Designing an antibody Fv against a cupin domain protein

The target is a cupin domain protein: MFENDKVQVAHITLKPGEQLKKHVTPRDVLFYVLEGTGIVEIGEEKKEVGKDTLIGSPAKIPHRWYNQSAGTLTVLLLKLS

The starting Fv, numbered sequentially along each chain: VH: QVQLVQSGAEVKKPGSSVKVSCKASGGSFTNHYIHWVRQAPGQGLEWIGRIDPYDGETNYNQKFKGRATITADKSTSTAYMELSSLRSEDTAVYYCARPGSILRKESGYWGQGTLVTVSS VL: QIQLTQSPSSLSASVGDRVTITCSASSSVLYMYWYQQKPGKAPKAWIYYTDRLESGVPSRFSGSGSGTDYTLTISSLQPEDFATYYCQQGGEDTYTFGGGTKVEIK

Predicted starting complex, target first:
Amino acid sequence: MFENDKVQVAHITLKPGEQLKKHVTPRDVLFYVLEGTGIVEIGEEKKEVGKDTLIGSPAKIPHRWYNQSAGTLTVLLLKLS
Amino acid sequence: QVQLVQSGAEVKKPGSSVKVSCKASGGSFTNHYIHWVRQAPGQGLEWIGRIDPYDGETNYNQKFKGRATITADKSTSTAYMELSSLRSEDTAVYYCARPGSILRKESGYWGQGTLVTVSS
Amino acid sequence: QIQLTQSPSSLSASVGDRVTITCSASSSVLYMYWYQQKPGKAPKAWIYYTDRLESGVPSRFSGSGSGTDYTLTISSLQPEDFATYYCQQGGEDTYTFGGGTKVEIK
């Protein structure tokens, strides 16, 4: 995990069947899929994404993650100022 | 350009069913929820339900559960709303709507509306 | 089920006036949508996710709010702004509309 005044970097790990419930963040967020396949919901849009995919989630727009695969989903999270 | 084109007006008898279609063009059909909303004459807007065309998942206004069925056909980019056991109070204009796309920077769109008249 | 109360239900204003429409939710919501509807026409998407204008919406329109209290503001009313405006909450499971606010020229 990395953090300074400009950016916070963390991981999200979802086991098969887990989800990150819908919520709104005050900062722009970038997601990068490190491992696995998952479904990201940005607003009322869904997209299946896999390894090496970069997804933008603007501030104040809700997002949600689902892992409906048989493997682990690992996503790098960058919260931007 | 995204367009949502609905089927034509219908006149139905009480107790029957109606199925309204909503054909999408000019955008990705499976990436966005399709909502159904109605407006009785002189009244406000009332949400019926929505479908995710990607996997067919639906959510309904509790008022319409058991009577409304929302479906989607990916091959024709068409969503459907069927309302059964029609009553006179179901007389309304029925709209489909697609929310705006953040990922593609596209506006939200509404269909032109379908008048359903329920009379004996 | 979240109820939305719009205020006022109608208003009359002159061209150039600042108009504010409120939408109060019975419990906290994440964001609010706004729609414009003219008589005999389908509603148009107007403001999404609280404060983002749809394409083609004039910059005199703005949205704000959080929690239970949301507003749509027209900074300088124009003749083409006569319409009914609806708020709509976007919760996780269900959606509801406000009763509408009719904006008329004085």

Every structure and every effect on binding here is a computational prediction, not a measurement.

The first design carries the replacement heavy H32Y, in CDR-H1, where the histidine rests against target E45. Grafting it onto the starting Fv, our working design, loosens the predicted grip on the target. No reliable pose emerges, so contacts cannot explain the loss, and the histidine stays.

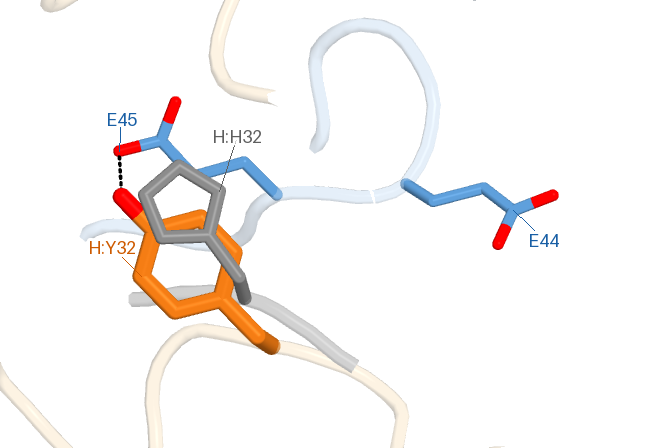
Heavy H32Y near target E44 and E45, with the old side chain gray, the new one orange and target residues blue. Each close-up shows one of several predicted models, with close polar atoms joined by dashes; the text counts only contacts that most of the models share.

Next come heavy Y33K and I102N. Heavy Y33 hydrogen-bonds to target E41 and meets target E44 through packing and a backbone hydrogen bond. Heavy I102 touches target P58 and I61 while its backbone bonds to target E45. By the model's reckoning, this variant is a weaker binder than the working design. Its placement is uncertain. Both replacements plausibly sacrifice packing surface, and neither is kept.

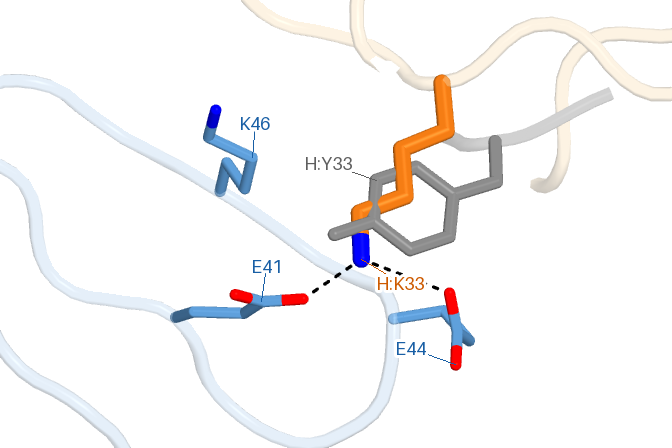
Heavy Y33K with target E41, E44 and K46.

Another design pairs heavy H32N with light Y33R. The histidine lies against target E45, and the tyrosine hydrogen-bonds to target E44. Seemingly, the variant's predicted affinity is lower than that of the working design, which stands. No dependable pose shows which replacement is responsible, but offering arginine to a glutamate evidently guarantees nothing.

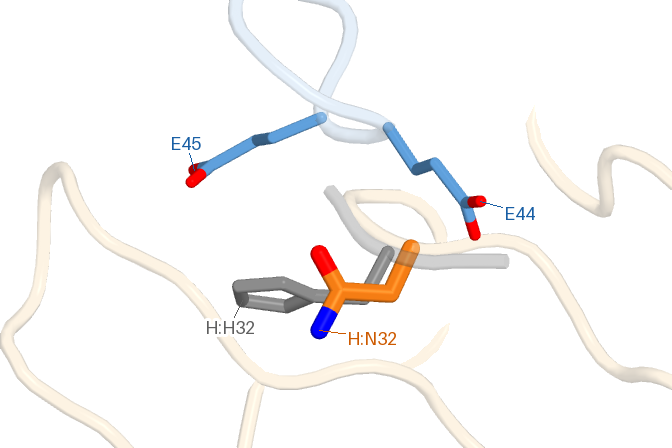
Heavy H32N with target E44 and E45.

Now take heavy N31Q and L103K. Heavy N31 shares a backbone hydrogen bond with target K46, while heavy L103 packs against target I42 and E45 and bonds to the latter through its backbone. Carrying both, the Fv is predicted to bind more weakly, so they are dropped. The pose is unresolved, though lysine may be a poor neighbor for the nonpolar target I42.

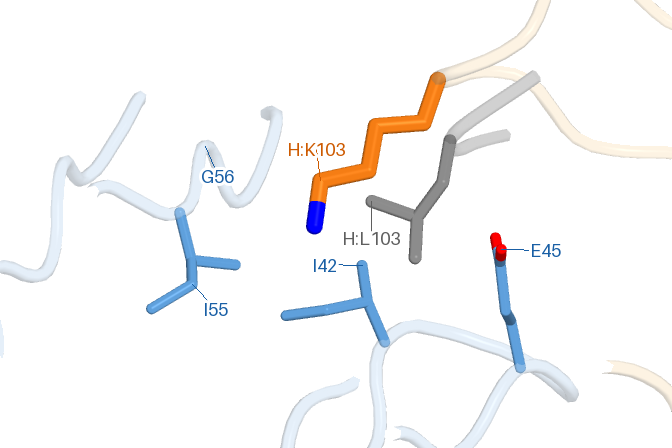
Heavy L103K with target I42, E45, I55 and G56.

Light E92I replaces a CDR-L3 glutamate that leans on target K22. Against the working design, it is predicted to leave the Fv a better binder, and it is carried forward. Isoleucine touches both target K22 and V24, suggesting that this spot rewards nonpolar surface more than opposite charge. Elsewhere, heavy D52 gains a salt bridge to target R64, while heavy I102 loses contact with target P58 and I61.

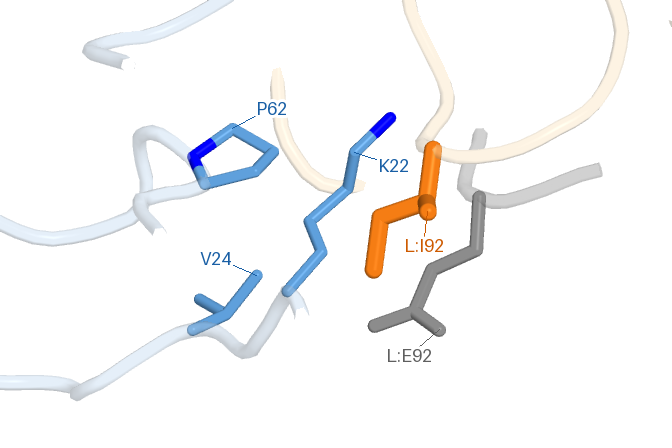
Light E92I with target K22, V24 and P62, the old binder laid onto the new pose.

Heavy L103K now appears with heavy R104Q, both in CDR-H3. The leucine contacts target I42 and E45, and the arginine forms a salt bridge with target E45 and a hydrogen bond to the backbone of target K46. If we introduce the pair, we can expect far looser binding, so the working design stands. There is no trustworthy pose, but charging a packing position while removing a salt bridge could be doubly costly.

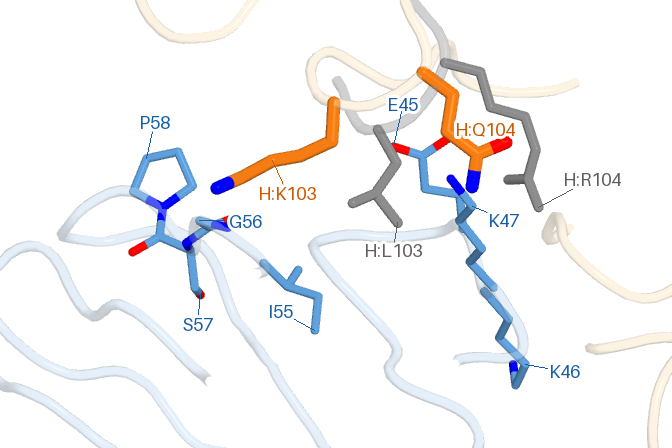
Heavy L103K and R104Q laid onto the earlier design's pose, near target E45, K46, K47 and G56.

Consider heavy N31Y with L103Y, where the asparagine contacts target K46 and the leucine target I42 and E45. Grafting these onto the working design leaves its predicted grip about the same, and they are not adopted. Heavy Y31 preserves the contacts with target K46, and heavy Y103 adds packing with target K47 and a hydrogen bond to the backbone of target G56. Heavy R104, however, loses its bonds to target E45 and K46, perhaps cancelling the gains.

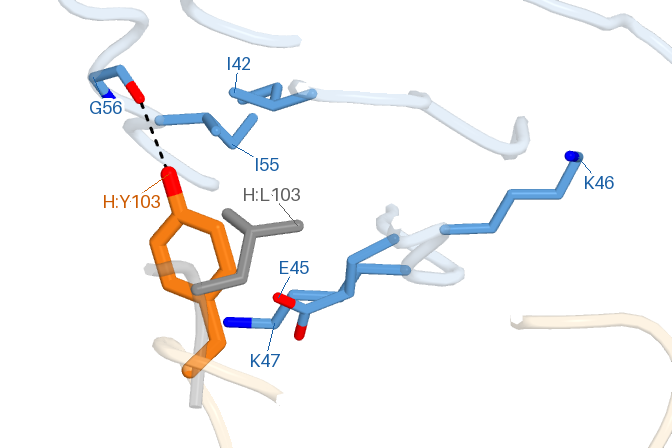
Heavy L103Y with target I42, E45, K47 and G56.

Heavy Y54G removes a CDR-H2 ring that lies across target I39 and K46. By the model's reckoning, the variant binds more weakly than the working design. Glycine only grazes target K46, and the bridge from heavy D52 to target R64 disappears. The ring probably supplies useful packing, and it stays.

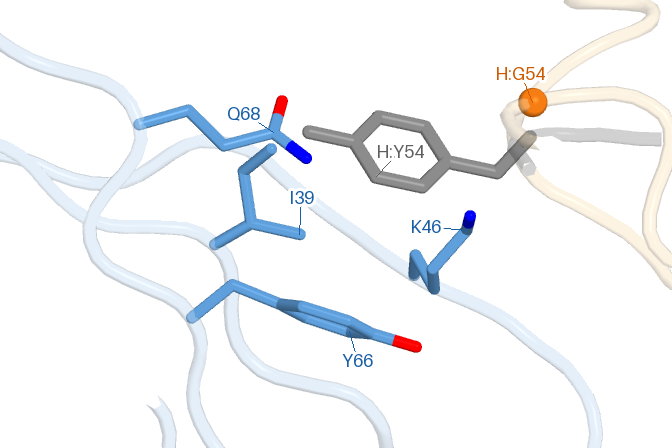
Heavy Y54G with target I39, K46, Y66 and Q68.

The next design combines heavy N31A and light G91H. The asparagine both packs against and hydrogen-bonds to target K46, while the glycine has no lasting target contact. Seemingly, the computed affinity is lower than the working design's, and the pair is discarded. Alanine keeps the backbone bond but not the packing, histidine finds no steady partner, and heavy D52 and E57 lose their salt bridges to target R64. Either replacement could be responsible.

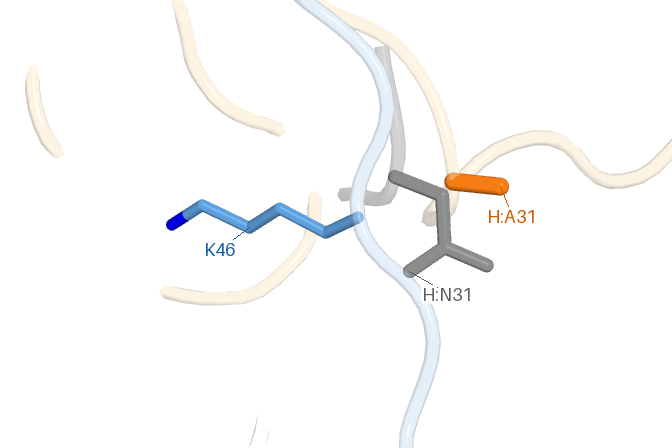
Heavy N31A with target K46.

Heavy S101G comes with light Y49L. The serine, in CDR-H3, hydrogen-bonds to target E45, and the tyrosine, in CDR-L2, sits against target I61. Carrying both, the Fv is expected to be a far stronger binder, and it becomes the working design. Glycine scarcely reaches target E45 and leucine still meets target I61, so local contacts explain little. Elsewhere, heavy R50 gains a salt bridge to target E44, heavy Y54 bonds to target Q68, and heavy I102 reaches target I42. Glycine may let the loop settle differently, but its share of the gain is not isolated.

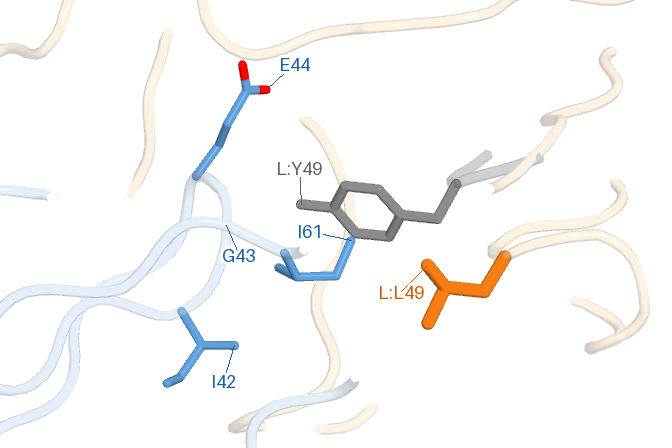
Light Y49L with target I42, G43, E44 and I61.

Heavy G101K and I102V alter that glycine beside target E45 and the isoleucine lying against target I42 and P58. Against the working design, they are predicted to make a far poorer binder, and neither is retained. No convincing pose is found. The loop may lack room for lysine, or valine may fall short of the nonpolar patch.

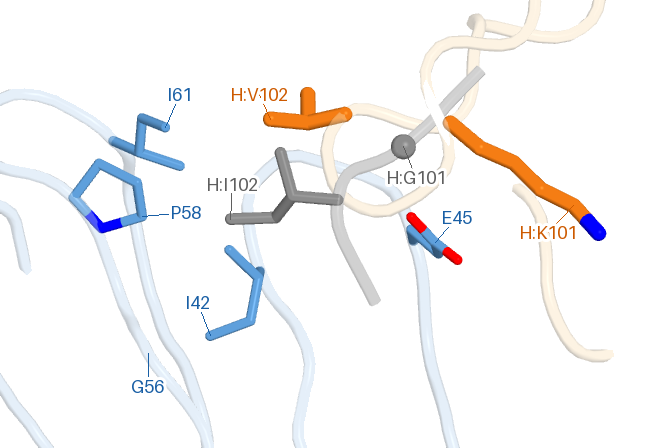
Heavy G101K and I102V with target I42, E45, P58 and I61.

Now heavy H32Y is paired with the reversion light L49Y. The histidine touches target E45, and the leucine target I61. If we introduce both, we see tighter predicted binding, and this becomes the working design. Heavy Y32 adds a hydrogen bond to its packing with target E45, and light Y49 maintains contact with target I61. Light L30 and Y31 regain contacts with target V24 and P62, respectively. Heavy H32Y alone fared worse in the starting Fv, so either its effect depends on its surroundings or the reversion supplies the gain.

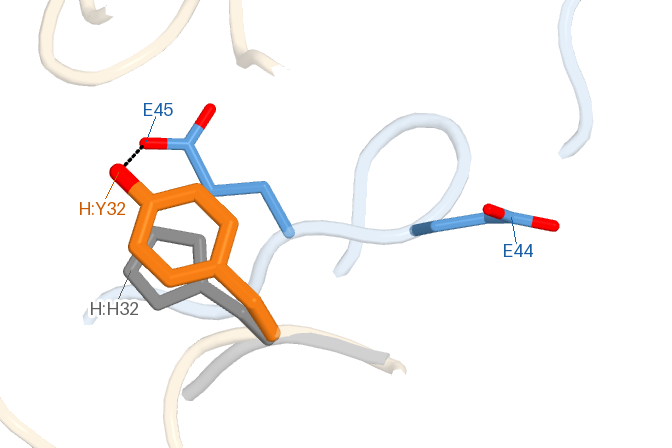
Heavy H32Y with target E44 and E45.

Take heavy D52K with light L30D. The aspartate, though close to target E41, forms salt bridges with target K46 and R64, and the leucine rests on target V24 and K60. Grafting these onto the working design loosens its modelled grip, so they are set aside. Heavy K52 hydrogen-bonds to target Y66 but loses the bridges and brings positive charge near target R64, while light D30 merely brushes the leucine's partners. Both repulsion and lost packing may contribute.

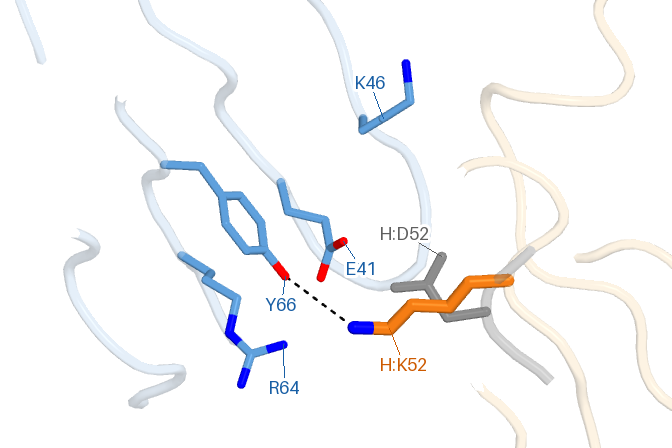
Heavy D52K with target E41, K46, R64 and Y66.

Heavy N31D and Y54F change the asparagine whose backbone bonds to target K46 and the tyrosine covering target I39, K46 and Y66. By the model's reckoning, the variant binds about as well as the working design, which remains in place. Aspartate keeps the backbone bond and packs against target K46, while phenylalanine retains the ring's contacts and adds target Q68.

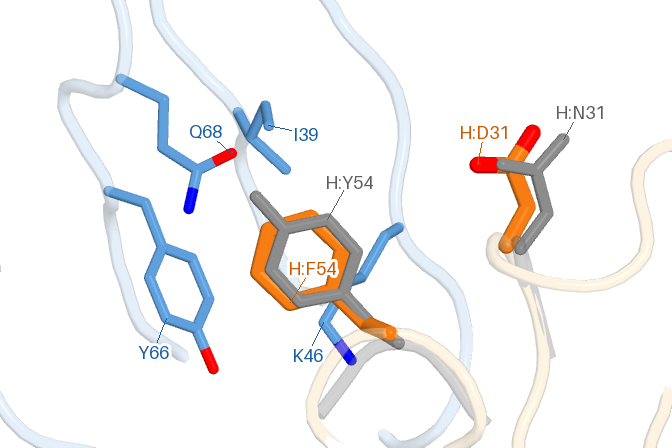
Heavy N31D and Y54F with target I39, K46, Y66 and Q68.

Heavy Y54F alone removes just the hydroxyl from the ring against target I39, K46 and Y66. Seemingly, the predicted affinity is about the same, and tyrosine stays. Phenylalanine again holds those contacts and reaches target Q68. This suggests that the hydroxyl is dispensable and that heavy N31D was roughly neutral too.

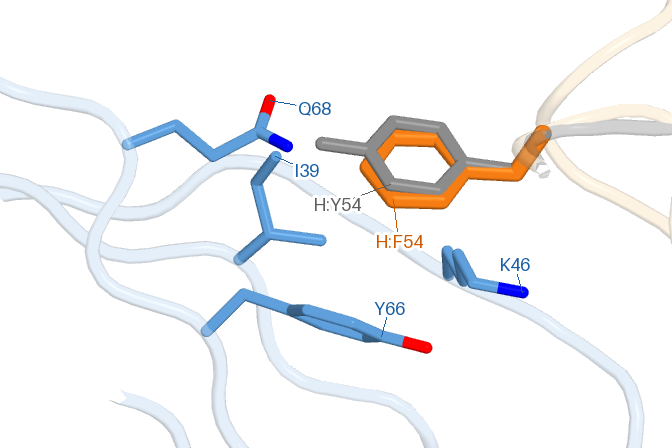
Heavy Y54F with target I39, K46, Y66 and Q68.

The best design carries heavy H32Y, heavy S101G and light E92I, and is predicted to bind far better than the start: VH: QVQLVQSGAEVKKPGSSVKVSCKASGGSFTNYYIHWVRQAPGQGLEWIGRIDPYDGETNYNQKFKGRATITADKSTSTAYMELSSLRSEDTAVYYCARPGGILRKESGYWGQGTLVTVSS VL: QIQLTQSPSSLSASVGDRVTITCSASSSVLYMYWYQQKPGKAPKAWIYYTDRLESGVPSRFSGSGSGTDYTLTISSLQPEDFATYYCQQGGIDTYTFGGGTKVEIK

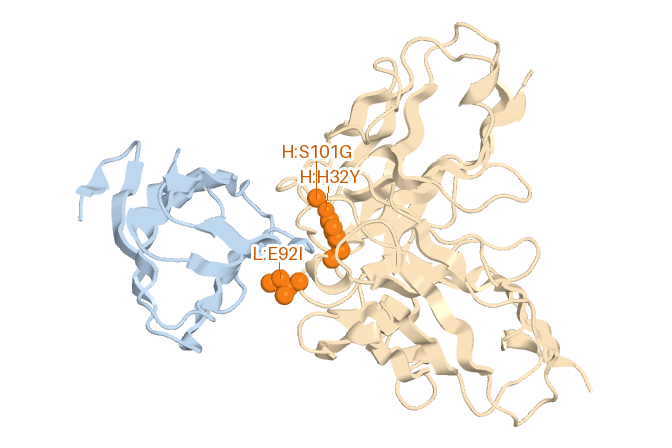
The final complex, with the target pale blue, the binder pale orange and side chains that differ from the start as orange spheres.

The predictions favor a binder that surrounds target E44 and E45 with hydrogen-bond partners. Heavy Y33, heavy H35 and light Y95 serve the former, while heavy Y32, heavy R104 and the CDR-H3 backbone serve the latter. Acidic heavy D52 pairs with target K46 and R64, and heavy E57 also meets that arginine. Some of these positions were never varied, so their roles rest on modelled contacts alone.

Around this polar center, the predictions favor an aromatic ring at heavy 54, nonpolar packing at light 92 and probably at heavy 102, heavy 103 and light 30, and apparently glycine at heavy 101. They discourage stripping the ring from heavy 54. They also disfavor designs with lysine at heavy 33, 52, 101 or 103, arginine at light 33 or aspartate at light 30, although each of those was tried only alongside another replacement.